# Changing an antibody Fv against an HMG box protein

The target is the HMG box domain-containing protein of Acrobeloides nanus.

Target sequence: MTAKKSAKDSNAPKRPMSAYFFFVQDARPRLTQQGLKGPALLKASGVEWKELSPQQKAKFEVQAKDAKAKYEKEMAEYKAAK

Starting heavy (HC) and light (LC) chains, each numbered sequentially: VH: QVQLTESGPGLVAPSQSLSITCTVSGFSLTYYSVHWVRQPPGKGLEWLVVIWSDGDTYYNSALKSRLSISKDNSKSQVFLKMNSLQTDDTAMYYCARSLGQFYWGQGTTLTVSS VL: DIELTQSPATLSVTPGDSVSLSCRASQSVDAIVHWYQQKSHESPRLLIKYAAAKDSGIPSRFSGSGSGTDFTLSINSVETEDFGMYFCQQRLSYRTTFGGGTKLEIK

Co-folded model of the target and the binder:
């Protein structure tokens, strides 16, 4: 068994959520009310996401862009403090 | 109001090709996916293909070699082509709008007969 | 492909009877099953989403249940307008399939 040099630093910024994952969070209350949970909810979300138009996806893509920008700023600060 | 209307040749000889048009109104093809589904007389529904709002497509693998789907967003039309028709391709052909669940057109009958 | 097997193929009943229609999947589809009604000379109509959630405007006598591989559509006190074909659909992935249908007819 090969020992790893180090584990991921727990103080490192967390990776930003994707546009799809923002959609999953937005759809979860409705899909839960309709009786879906766990893996089934994720699978239904994937089918719905593929059928969304570019206009319908746009707010989630803005959220993902903002999350990515925040991550990049935090990563730069984290690296500078090392 | 939302409408989907299928139009096609009605009667076609075996080995020839089918071309069916789905004309939609009350919604935009840039916002909704469209599926094709067929129903042989007195039998169940068989899904054929989807074209998504972004133009991407996905085919029933059993029929993929014979099927082609395309659309013209500006004309509000979706086109289905099927080659090498046989008598068991006789069916009602539906297009359906989708965001998760289907909203169906009225259907058009195809008879494949020698 | 995920096969959906509906049973019985035909169900003959008298108005007022309560019935259950079965849909069985060849592998788990979780709860991602929809039910449609198709009356004679009409297009299919959505009844039930995700196994159990009634679509807007669907009468209370309709209900759905199940998960995994076994699904049931129930009609409590069948009315004359309910006669026709009933189909289940799985949408676990982009490749969707339908059951063969159950014909509900007057006895």
């Amino acid at each position: 068994m090969t020992a790893k040099k180090s584990a991921k630093d727990s103080n490192a910024p967390k990776r930003p959520m994707s546009a799809y994952f923002f959609f999953v969070q937005d759809a979860r209350p409705r899909l839960t009310q309709q009786g879906l949970k766990g893996p089934a909810l994720l699978k239904a979300s994937g089918v719905e996401w593929k059928e969304l138009s570019p206009q319908q996806k746009a707010k989630f893509e803005v959220q993902a862009k903002d999350a990515k920008a925040k991550y990049e700023k935090e990563m730069a600060e984290y690296k500078a403090a090392k | 109001q939302v409408q989907l209307t299928e139009s096609g040749p009605g009667l076609v000889a075996p080995s020839q090709s089918l071309s069916i048009t789905c004309t939609v109104s009350g919604f935009s093809l840039t916002y909704y996916s469209v599926h094709w589904v067929r129903q042989p007389p007195g039998k169940g529904l068989e899904w054929l293909v989807v074209i998504w709002s972004d133009g991407d497509t996905y085919y029933n693998s059993a029929l993929k070699s014979r099927l082609s789907i395309s659309k013209d967003n500006s004309k509000s039309q979706v086109f289905l082509k099927m080659n090498s028709l046989q008598t068991d391709d006789t069916a009602m052909y539906y297009c359906a709008r989708s965001l998760g669940q289907f909203y169906w057109g009225q259907g058009t009958t195809l008879t494949v007969s020698s | 492909d995920i096969e959906l097997t509906q049973s019985p193929a035909t169900l003959s009943v008298t108005p007022g009877d309560s019935v259950s229609l079965s849909c069985r999947a060849s592998q788990s589809v979780d709860a991602i099953v929809h039910w449609y009604q198709q009356k004679s000379h009409e297009s299919p109509r959505l009844l039930i989403k995700y196994a159990a959630a009634k679509d807007s405007g669907i009468p209370s006598r309709f209900s759905g249940s199940g998960s995994g591989t076994d699904f049931t559509l129930s009609i409590n006190s069948v009315e004359t307008e309910d006669f026709g074909m009933y189909f289940c659909q799985q949408r676990l992935s982009y490749r969707t399939t339908f059951g063969g249908g159950t014909k509900l007819e007057i006895k």

All structures and binding outcomes here are computed, and none has been measured.

## Step 1

Q: What is the predicted binding consequence of HC W52→F?

A: Enhanced binding, making this the reference. The starting design has no reliable placement, whereas HC F52, in CDR-H2, rests against target K50 and E51. The smaller ring may fit their side chains more easily.

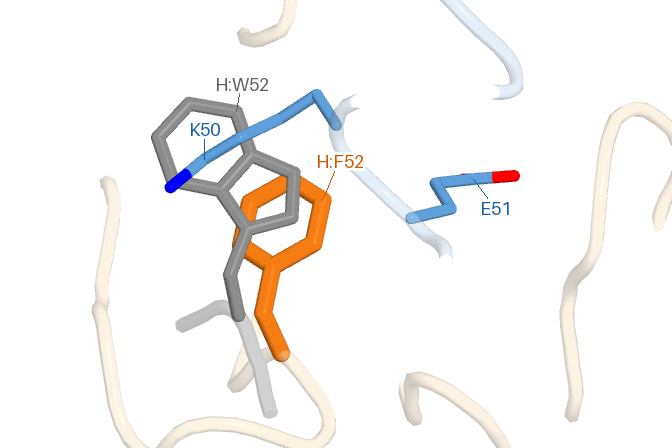
HC W52→F beside target K50 and E51, with the old side chain gray, the new one orange and the target blue. Dashes in these pictures mark polar contacts in a single prediction; the text goes by what most predictions agree on, which may be fewer bonds.

## Step 2

Q: Does HC G100→H / LC Y50→M improve affinity?

A: No, predicted affinity drops sharply, and no convincing complex forms. In the reference, the HC G100 backbone hydrogen-bonds to target E51, while LC Y50 covers target L31, Q34, L36 and A44 and hydrogen-bonds to E48. Histidine may crowd CDR-H3, and methionine lacks tyrosine's broad face.

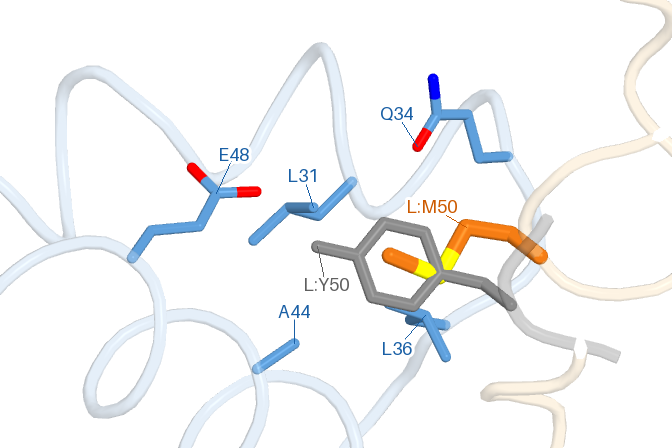
LC Y50→M among target L31, Q34, L36, A44 and E48.

## Step 3

Q: How does HC Y31→R / HC S53→R / HC L99→I / LC R91→I change affinity?

A: It probably lowers it greatly, with no dependable placement. The original HC residues meet target L52, S53, Q55 and Q56, and LC R91 forms a salt bridge with target E51. Isoleucine cannot replace that charge, which is one possible cause.

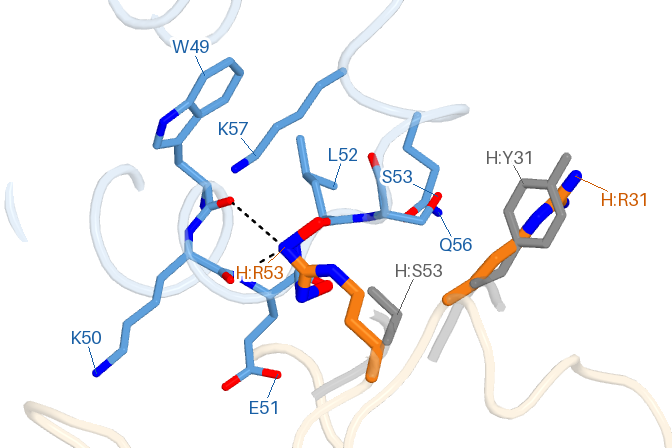
HC S53→R and HC Y31→R near target L52, S53 and Q56.

## Step 4

Q: What does HC S33→A / LC D30→L / LC L92→S / LC S93→P mean for target engagement?

A: Probably stronger engagement, and the changes carry forward. LC L30 gives up a salt bridge to target K43 but keeps touching A40 and K43 and adds P39. LC P93 newly meets target G46, V47 and K50, and LC R91 reaches V47. LC S92 leaves target K43, and HC A33 loses a marginal contact. Nonpolar coverage of the helix plausibly outweighs these losses.

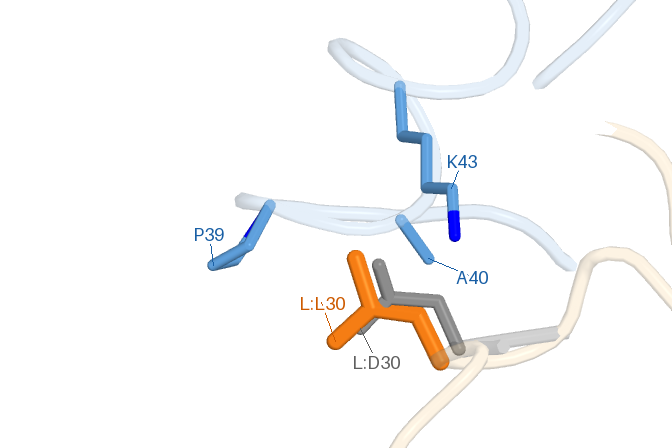
LC D30→L beside target P39, A40 and K43.

## Step 5

Q: Does binding rise after HC F52→W / LC L30→E / LC A52→S / LC P93→K?

A: No, predicted binding falls steeply. LC E30 loses target P39, and LC K93 trades proline's packing for a likely repulsion from target K43. HC L99 and LC R91 also lose packing. HC W52 still meets target K50 and E51, while LC S52 only grazes target Q34.

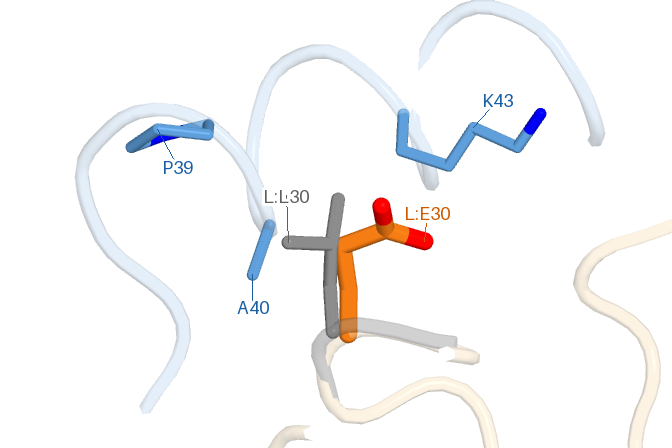
LC L30→E beside target P39, A40 and K43.

## Step 6

Q: What is the binding consequence of HC F52→G / HC S53→M / HC L99→E / LC S28→F?

A: Greatly reduced predicted binding, without a credible complex. Glycine removes the ring lying on target K50 and E51, and HC E99 would put an acid beside E51. Either could hurt. In the reference, HC S53 touches target S53, while LC S28 has no stable partner.

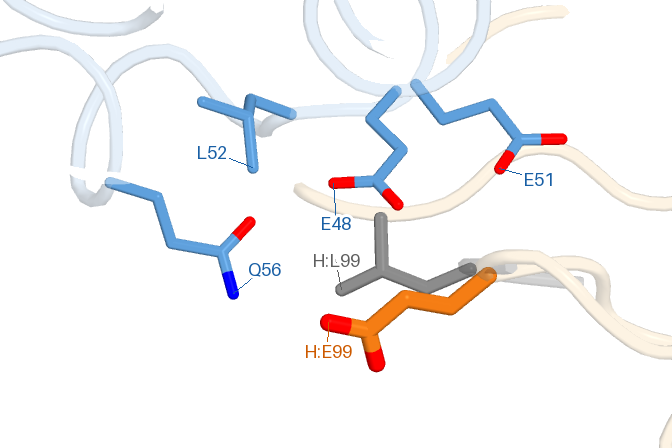
HC L99→E overlaid on the reference pose, near target E48, E51, L52 and Q56.

## Step 7

Q: Does HC T30→Q / LC A53→H improve affinity?

A: No, predicted affinity is about steady, so the reference stays. HC Q30 still skims target S53 and Q55, and LC H53 still meets target Q34, although HC L99 loses target L52. Both sites seem to tolerate larger residues.

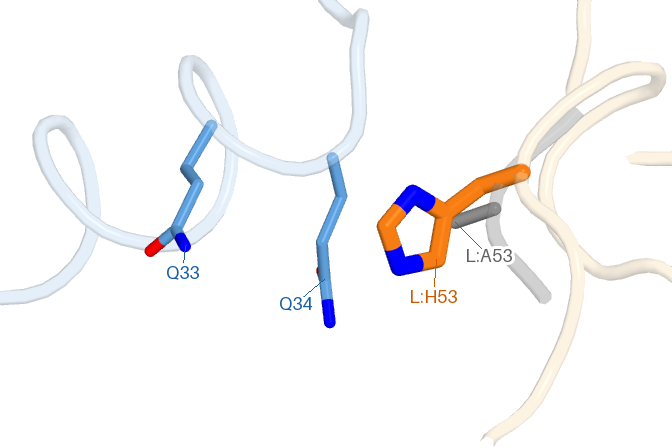
LC A53→H beside target Q33 and Q34.

## Step 8

Q: How does HC Y58→K / LC I32→Q change affinity?

A: It probably lowers it. LC Q32 keeps isoleucine's contacts with target K43 and A44, but a polar amide may suit that patch less well. HC K58 loses a faint contact with target K50. A new hydrogen bond from HC H35 to target E51 does not rescue the variant.

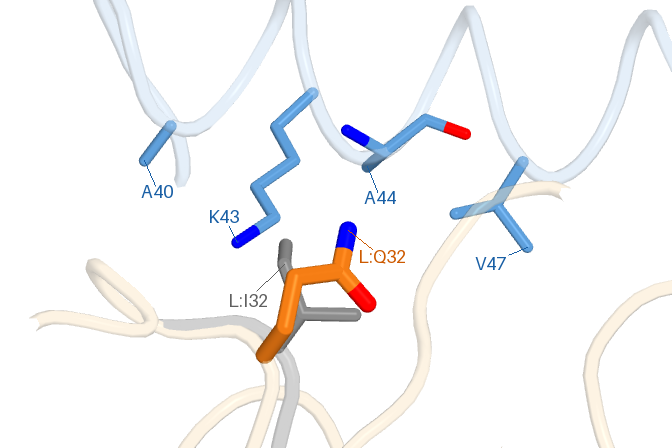
LC I32→Q beside target A40, K43, A44 and V47.

## Step 9

Q: What does HC Y31→N / HC H35→G / LC A53→T / LC P93→M mean for engagement?

A: Probably much weaker engagement, with placement uncertain. The changes remove the tyrosine on target Q55 and Q56, the proline on G46, V47 and K50, the histidine grazing E51 and the alanine on Q34. Their effects cannot be separated.

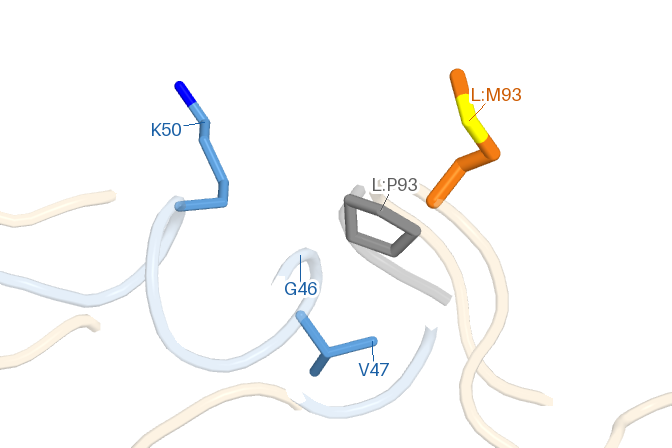
LC P93→M overlaid on the reference pose, near target G46, V47 and K50.

## Step 10

Q: Does binding rise after HC S53→N / LC K49→E?

A: No, modelled binding falls sharply despite new hydrogen bonds. HC N53 shifts from target S53 to bond with the L52 backbone, framework LC E49 bonds to target Q34, which lysine only brushed, and HC Y31 bonds to target Q55. HC F52 loses target E51, which may matter more.

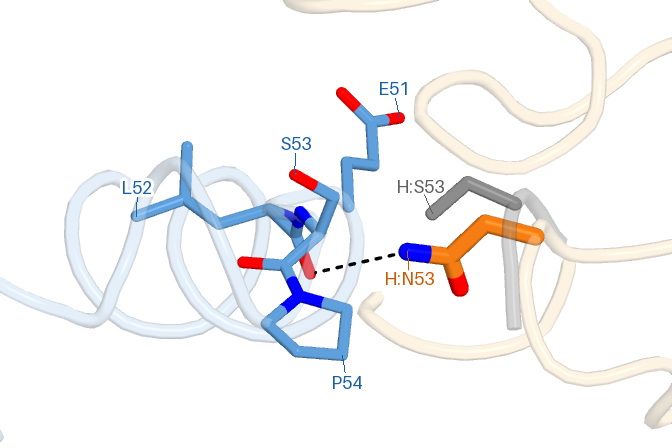
HC S53→N beside target E51, L52, S53 and P54.

## Step 11

Q: What is the binding consequence of HC Y31→W / HC D54→N / HC Y58→R / LC R91→L?

A: Much reduced predicted binding. Target E51 loses its salt bridge to LC R91 and its hydrogen bond to HC G100, while HC R58 brings positive charge near target K50. These seem likelier causes than HC W31, which keeps its partners, or HC N54, which loses only a slight contact.

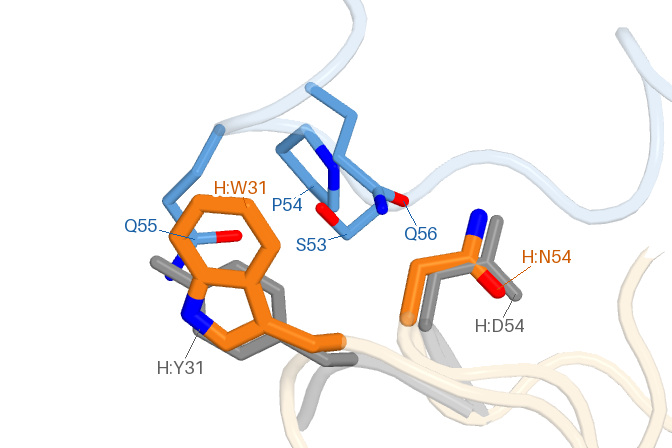
HC Y31→W and HC D54→N near target S53, P54, Q55 and Q56.

## Step 12

Q: Does HC G55→D / LC V33→L improve affinity?

A: Yes, predicted affinity improves, and this becomes the reference. Neither the CDR-H2 nor the CDR-L1 position consistently touches the target before or after, so contacts do not explain the gain.

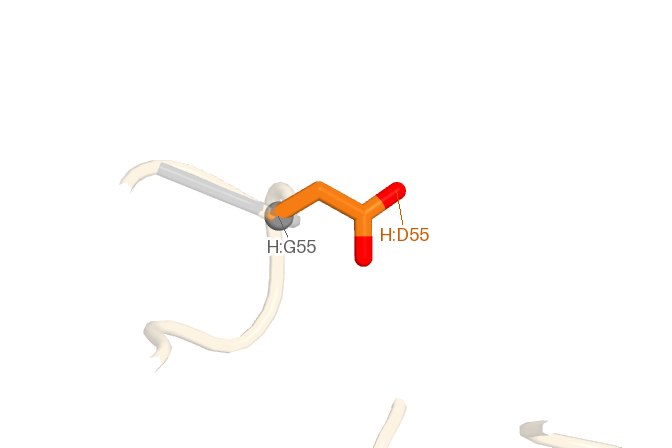
HC G55→D, with no target residue close enough to draw.

## Step 13

Q: How does HC G100→S / LC Y50→R change affinity?

A: It probably lowers it greatly, leaving no trustworthy complex. The glycine bonding to target E51 and the ring on target L31, Q34, L36 and A44 again go together, so either could be responsible. Arginine seems poorly matched to that largely nonpolar patch.

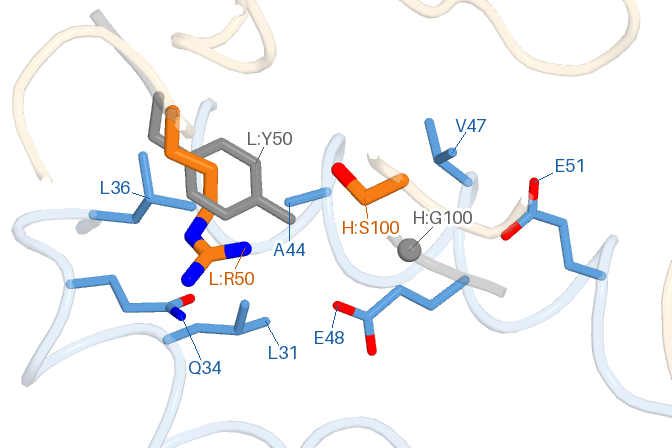
LC Y50→R and HC G100→S overlaid on the reference pose, near target L31, Q34, L36, A44 and E51.

## Step 14

Q: What does LC P93→L / LC Y94→F mean for engagement?

A: Probably little change, and the reference stays. LC L93 abandons proline's patch and only grazes target K43, while LC L30 and LC R91 lose some packing. In possible compensation, LC F94 adds target V47 to K50, and HC D56 settles against K50.

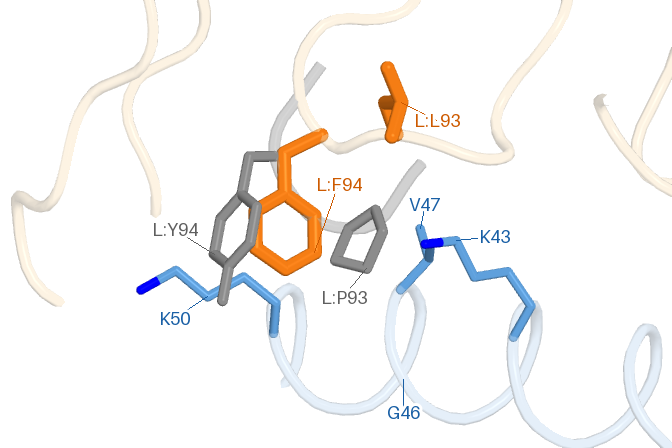
LC P93→L and LC Y94→F near target K43, G46, V47 and K50, with the old binder overlaid on the new pose.

## Step 15

Q: Does binding rise after HC Y58→S / LC Y94→G?

A: Yes, predicted binding rises, and both changes are kept. Both positions, along with LC P93, draw back from target K50, while LC I32 gains target A40. Removing the rings may ease crowding around K50, which forms a salt bridge with HC D56 in this design.

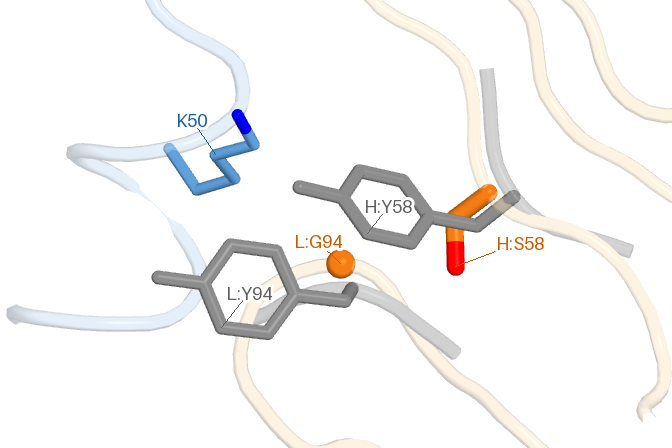
LC Y94→G and HC Y58→S around target K50.

## Step 16

Q: What is the binding consequence of HC Y31→P / HC S53→D / HC D56→Y / HC L99→F?

A: Strongly reduced predicted binding, with no reliable placement. Tyrosine cannot keep the HC D56 salt bridge to target K50. The other changes may disturb packing along target E51, L52, S53, Q55 and Q56.

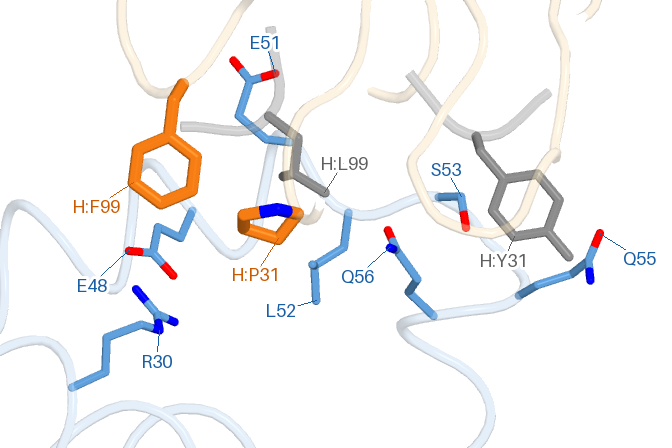
HC L99→F and HC Y31→P near target E51, L52, Q55 and Q56.

## Step 17

Q: Does HC F52→N / HC D54→E / LC S28→I / LC R91→H improve affinity?

A: No, predicted affinity drops steeply, and the complex becomes uncertain. Histidine is a poor substitute for the arginine paired with target E51, and asparagine lacks the ring covering K50 and E51. The original contacts of HC D54 with target P54 and, faintly, LC S28 with target K43 may also suffer.

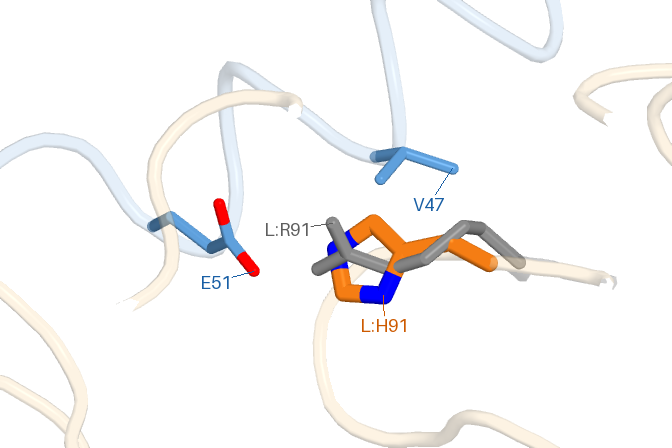
LC R91→H overlaid on the reference pose, near target V47 and E51.

## What the predictions favor

The best design comes from step 15 and is predicted to bind far better than the start. It carries HC S33→A / W52→F / G55→D / Y58→S and LC D30→L / V33→L / L92→S / S93→P / Y94→G.

Final sequences: VH: QVQLTESGPGLVAPSQSLSITCTVSGFSLTYYAVHWVRQPPGKGLEWLVVIFSDDDTSYNSALKSRLSISKDNSKSQVFLKMNSLQTDDTAMYYCARSLGQFYWGQGTTLTVSS VL: DIELTQSPATLSVTPGDSVSLSCRASQSVLAILHWYQQKSHESPRLLIKYAAAKDSGIPSRFSGSGSGTDFTLSINSVETEDFGMYFCQQRSPGRTTFGGGTKLEIK

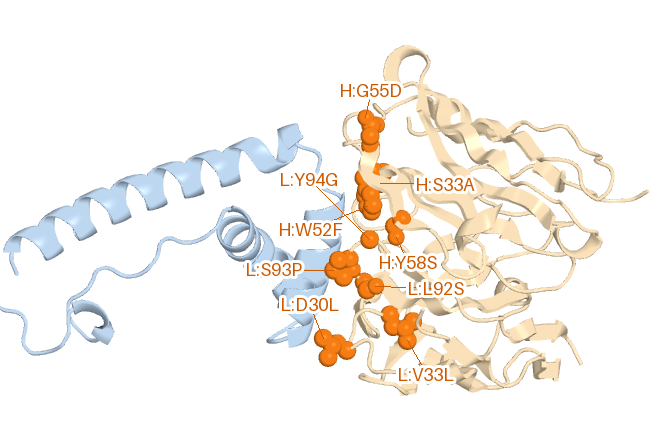
The final complex, with the target pale blue, the binder pale orange and changed side chains as orange spheres.

The predictions favor surrounding target E51 with the positive charge of LC R91, hydrogen bonds from HC S98 and the HC G100 backbone, and nonpolar packing from HC F52 and HC L99. Nearby, acidic HC D56 pairs with target K50, small HC S53 meets target S53, and aromatic HC Y31 covers target Q55 and Q56.

From target L31 to V47, they favor mostly nonpolar side chains: an aromatic ring at LC 50, aliphatic residues at LC 30 and 32, and proline at LC 93, though leucine there is tolerated alongside LC F94. Small residues at HC 58 and LC 94 do well together.

They disfavor variants that strip target E51 of partners, put positive charge beside target K43 or K50, or trade packing for polar groups, even when hydrogen bonds appear. Only HC W52→F is tested alone, so the other preferences are inferred from grouped changes and modelled contacts.